# Mutating a minibinder against a Spirurina PH_14 domain-containing protein

The target was a PH_14 domain-containing protein from Spirurina.

Target sequence: MAKEYQFSWKPNIPDALLKGYEFDKYDDESICLECGTFLRVDEYGFFLYWTSEERKDTSVLDLILVWEARRGTFPKDGRVMFELEQHGPRETIEDRTIWLTYGPDLVSVSNYYLVAEDIEVAKIWRNGLNEILRTSKMRHISYTTSLMKKFVSVSQLFKFND

Starting binder: SLSPEEREALIEEKVELAYEIIVEFFKEHDPNYKPLSKKSQKILRKIFRKIFDEKDPSKGMKSIEKLIVEFMENGLTDETVEKLQ

All structures and binding effects here were computational calls from modelling the interface, not measurements.

## I to V at position 22, F to I at position 52

The binder's I22 touched target L147 and F151, and its F52 lay against target V154 and S155. Following these mutations, the binder was predicted to bind much less tightly. V22 reached only F151, and I52 had no lasting target contact. Both smaller side chains probably left gaps around the target helix. The starting design remained the parent.

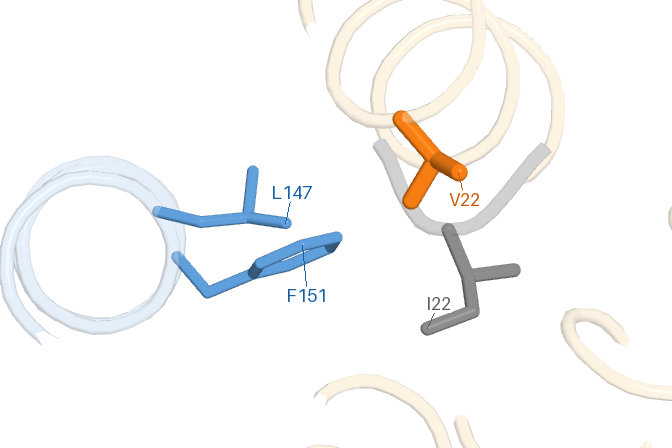
I to V at position 22 beside target L147 and F151, with the old side chain gray, the new one orange and target residues blue. Here and below, any dashes link polar atoms that lie close in one sampled model; only those that persist from model to model count as bonds in the text.

## K to W at position 14, V to Y at position 69

Binder K14 rested on target V154 and L157 and hydrogen-bonded to the S155 backbone, while binder V69 touched target F7. The computed binding call was a large loss. W14 traded lysine's contacts for target F158, and Y69 left F7 for target Q6, W9 and T144, hydrogen-bonding to W9. The new aromatic contacts apparently could not replace the original fit.

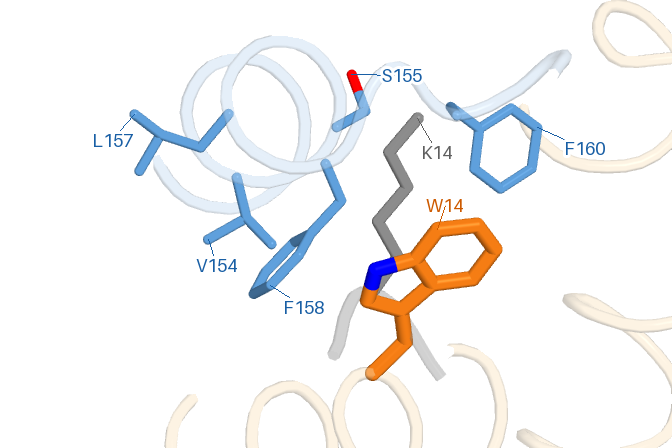
K to W at position 14, with target V154, S155, L157, F158 and F160.

## I to F at position 22, E to Y at position 65

Binder I22 contacted target L147 and F151. Binder E65, though near the like-charged target E43, packed against target F7, Y44 and M148 and hydrogen-bonded to Y44. These mutations likely made a far looser binder than the parent, by prediction. No reliable pose emerged, but crowding by either ring or loss of the glutamate's hydrogen bond was plausible.

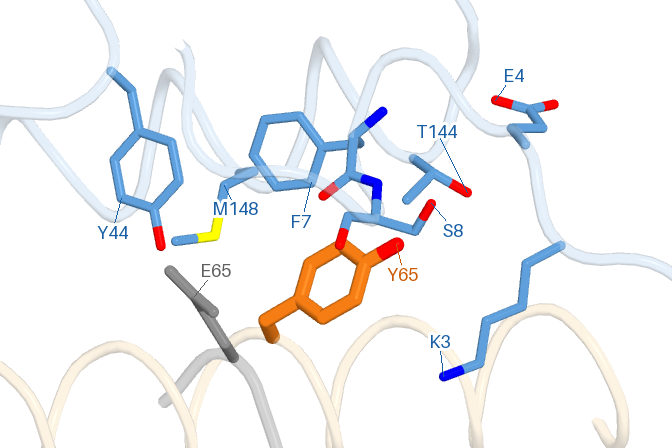
E to Y at position 65, with target residues including F7, Y44 and M148.

## I to V at position 21, F to I at position 25, S to G at position 58

Binder I21 touched target K150 and F151, binder F25 covered target Y143 and L147, and binder S58 hydrogen-bonded to target E43. With these mutations, the modelled complex seemed far more loosely bound. The binder's placement was uncertain. Losing the ring at 25 may have thinned the packing, and glycine may have loosened the third helix.

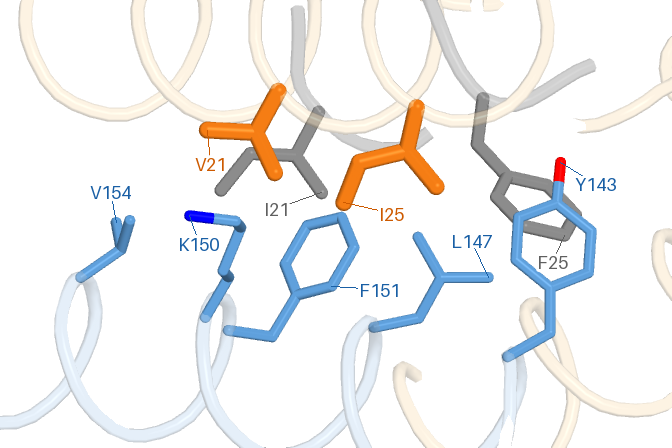
I to V at position 21 and F to I at position 25, with target Y143, L147, K150, F151 and V154.

## I to V at position 21, F to Y at position 25, F to W at position 48

Binder I21 and F48 both met target F151, with I21 also touching K150, and binder F25 lay on target Y143 and L147. This mutant showed better predicted binding and became the parent. All three positions kept their partners, while binder S58 lost its hydrogen bond, so the contacts did not explain the gain. Valine at 21 was evidently tolerable, pointing to the other two mutations in the previous mutant's loss.

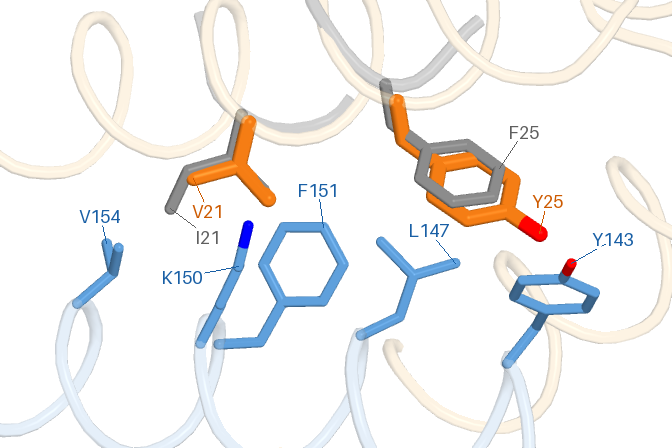
I to V at position 21 and F to Y at position 25, with target Y143, L147, K150, F151 and V154.

## K to D at position 59, M to W at position 72

Binder K59 made no persistent target contact, and binder M72 now touched target Y5, Y143 and L147. Binding-wise, the mutant was predicted to be improved, and it became the parent. D59 also stayed clear of the target, and W72 touched only Y143, which binder Y25 released. Binder S58 regained its bond to target E43. Aromatic packing on Y143 or the charge reversal may have helped, but neither was tested alone.

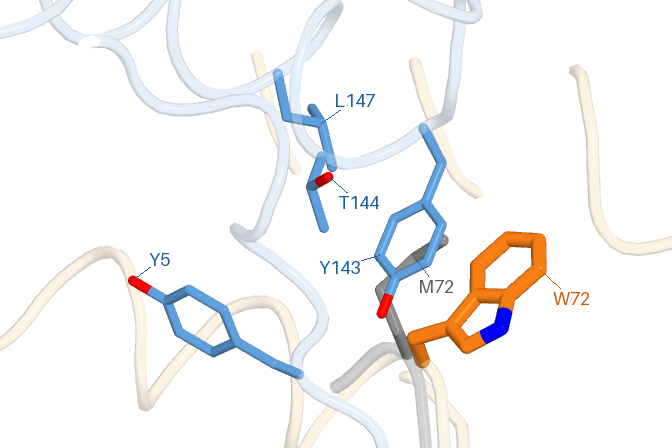
M to W at position 72, with target Y5, Y143, T144 and L147.

## K to I at position 14, M to W at position 61, E to F at position 65

Binder K14 hydrogen-bonded to the target S155 backbone, and binder M61 sat against target Y44, F151 and V152. In this parent, binder E65 bonded to target Y44 and formed a salt bridge with target K10. Following these mutations, binding was expected to be much weaker. The pose was unresolved. Neither I14 nor F65 could supply those polar bonds, and W61 may have been too bulky.

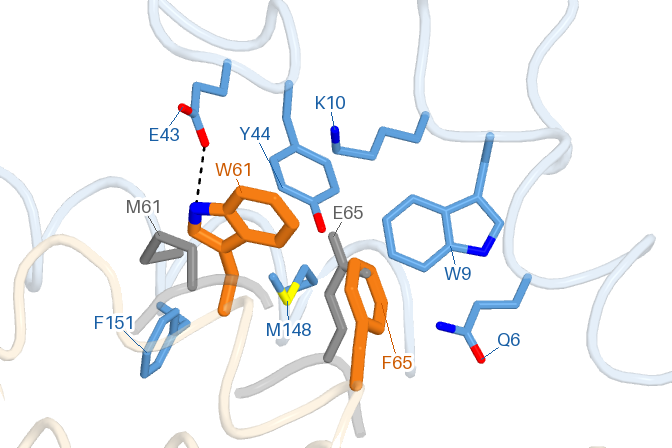
M to W at position 61 and E to F at position 65, with target residues including K10, Y44, M148 and F151.

## K to R at position 14, A to V at position 18, I to S at position 68

Binder K14 lay along target V154, S155 and L157, and binder A18 faced target F151. Binder I68 nestled among target F7, T144, L147, M148 and F151. The predicted call was a large loss, with no dependable pose. A small, polar serine probably left that greasy pocket unfilled, and valine may have crowded F151.

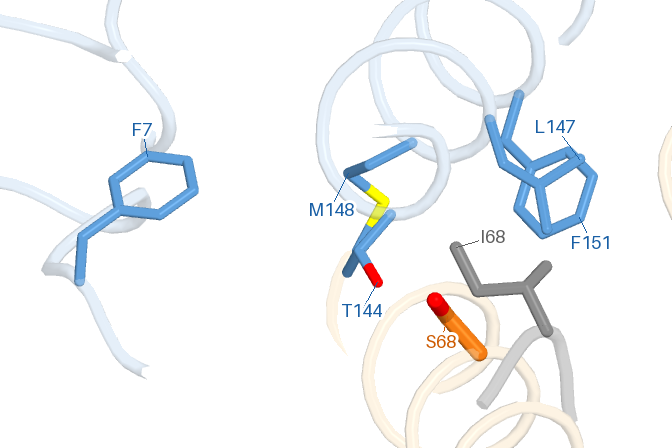
I to S at position 68, with target F7, T144, L147, M148 and F151.

## K to E at position 14, Y to F at position 25

Binder K14 donated a hydrogen bond to the target S155 backbone, and binder Y25 touched target L147. The pair likely made a much looser binder, according to the prediction, and no clear pose was found. Glutamate cannot donate that bond, which offered one explanation, although removing the tyrosine hydroxyl may also have mattered.

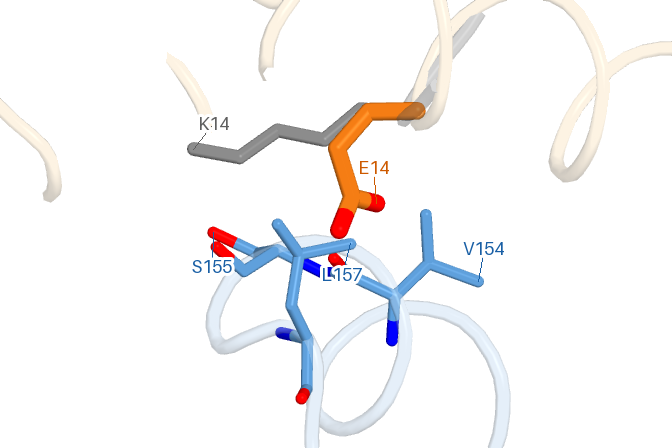
K to E at position 14, overlaid on the parent's pose, with target V154, S155 and L157.

## L to V at position 17, E to K at position 65, W to Y at position 72

Binder L17 touched target V154, binder E65 paired with target K10 and Y44, and binder W72 rested on target Y143. With these mutations, the computed complex seemed far more loosely bound. Its arrangement was uncertain, but K65 would have brought a positive charge toward K10, probably turning attraction into repulsion.

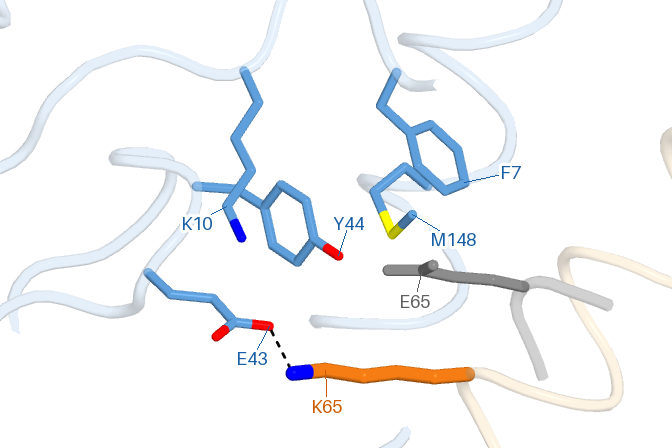
E to K at position 65, with target F7, K10, E43, Y44 and M148.

## V to I at position 21, Y to F at position 25, W to M at position 72

Binder V21 contacted target K150 and F151, while binder Y25 and W72 met target L147 and Y143, respectively. The mutant, which restored three starting residues, showed poorer predicted binding. I21 kept the same partners and F25 added Y143, but M72 only grazed Y143 and T144. That fitted a role for tryptophan's broad ring without isolating it.

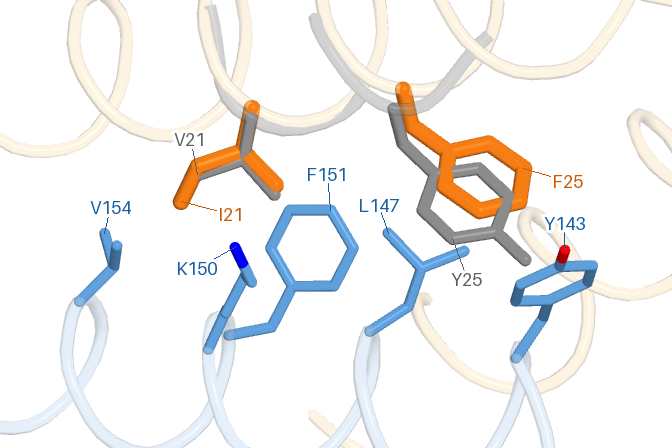
V to I at position 21 and Y to F at position 25, with target Y143, L147, K150, F151 and V154.

## K to R at position 14, Y to F at position 25, W to F at position 48

Binder K14 bonded to the target S155 backbone, binder Y25 touched target L147, and binder W48 touched target F151. Binding-wise, this mutant was predicted to be impaired. R14 kept the hydrogen bond, F25 added target Y143, and F48 still met F151. Binder I22, S58 and V69 each lost a contact, suggesting a subtly poorer fit.

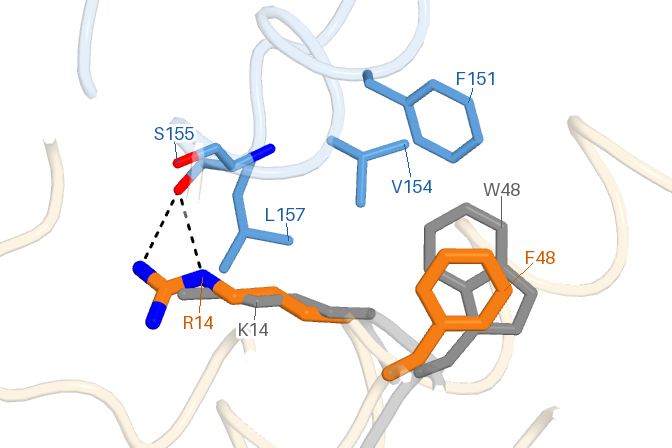
K to R at position 14 and W to F at position 48, with target F151, V154, S155 and L157.

## I to F at position 22, I to F at position 64, W to K at position 72

Binder I22 and I64 flanked target F151, also touching target L147 and M148, respectively, and binder W72 covered target Y143. Following these mutations, the binder was predicted to hold the target much less tightly. It had no trustworthy pose. Two extra rings may have overfilled the space around F151, and lysine offered Y143 no aromatic surface.

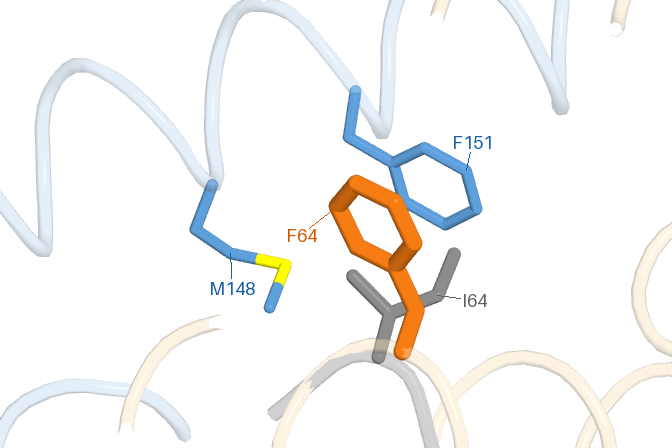
I to F at position 64, with target M148 and F151.

## Y to F at position 25, F to Y at position 52, K to A at position 83

Binder Y25 touched target L147, binder F52 lay on target V154 and S155, and binder K83 had no regular partner. The computed call was a large loss. F25 added target Y143 and A83 stayed away from the target, while Y52 merely brushed F151, V154 and S155. Since isoleucine had also lost contact here, position 52 seemed to need phenylalanine's particular shape and nonpolar ring.

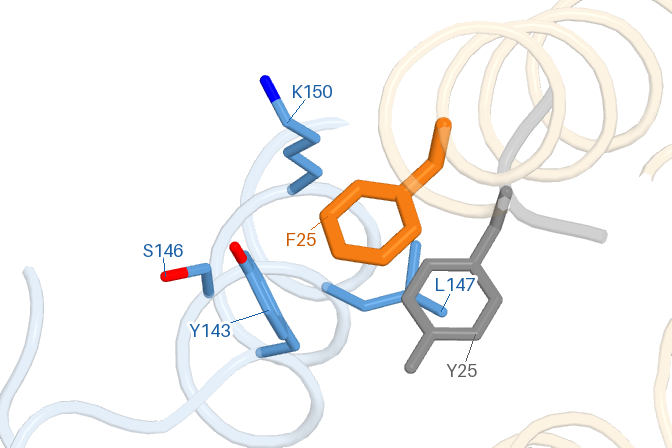
Y to F at position 25, with target Y143, S146, L147 and K150.

## L to V at position 17, V to L at position 21, E to D at position 73

Binder L17 met target V154, binder V21 met target K150 and F151, and binder E73 skimmed target K3 and Q6. These mutations likely made a far looser binder, as modelled. V17 and L21 kept their partners, and D73 grazed target K3 and E4. However, the pose shifted, and binder E13, I22 and M61 each lost a contact. Reshaping the first helix's face may have unseated the binder.

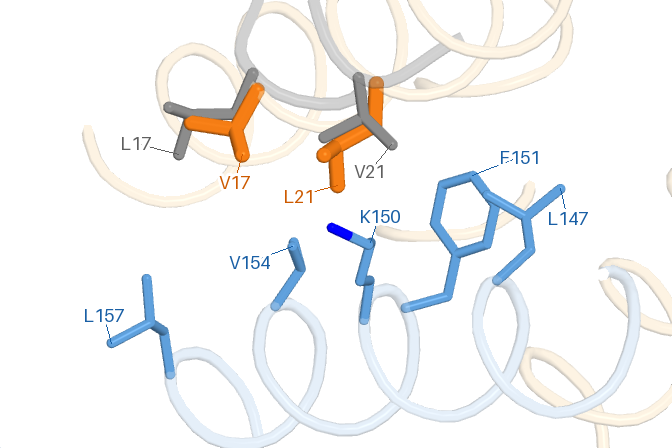
L to V at position 17 and V to L at position 21, with target L147, K150, F151, V154 and L157.

## The final design

The best design was the last parent, with a confidently modelled interface and better predicted binding than the start. It carried I to V at position 21, F to Y at position 25, F to W at position 48, K to D at position 59 and M to W at position 72.

Final binder: SLSPEEREALIEEKVELAYEVIVEYFKEHDPNYKPLSKKSQKILRKIWRKIFDEKDPSDGMKSIEKLIVEFWENGLTDETVEKLQ

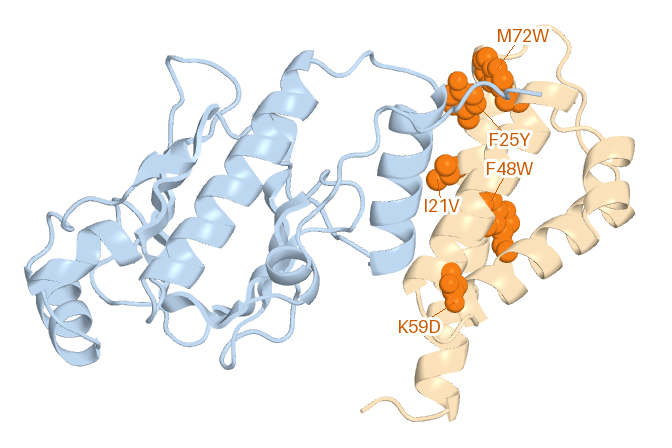
The whole final complex, with the target pale blue, the binder pale orange and the changed side chains as orange spheres.

## What the predictions favored

The predictions favored a snug nonpolar cradle for target L147, M148, F151 and V154, formed by binder L17, A18, V21, I22, W48, F52, M61, I64 and I68. Binder Y25 and W72 supplied aromatic packing on target L147 and Y143. Two polar anchors completed the interface: binder K14 donating to the target S155 backbone, and binder E65 pairing with target K10 and Y44.

Mutations always came in groups, so individual preferences remained inferences. The predictions argued against resizing I22, replacing F52, K14 or E65, adding bulk at 18, 61 or 64, shortening L17, and putting a small polar residue at 68. Every mutant that gave up Y25, W48 or W72 also had weaker predicted binding than its parent.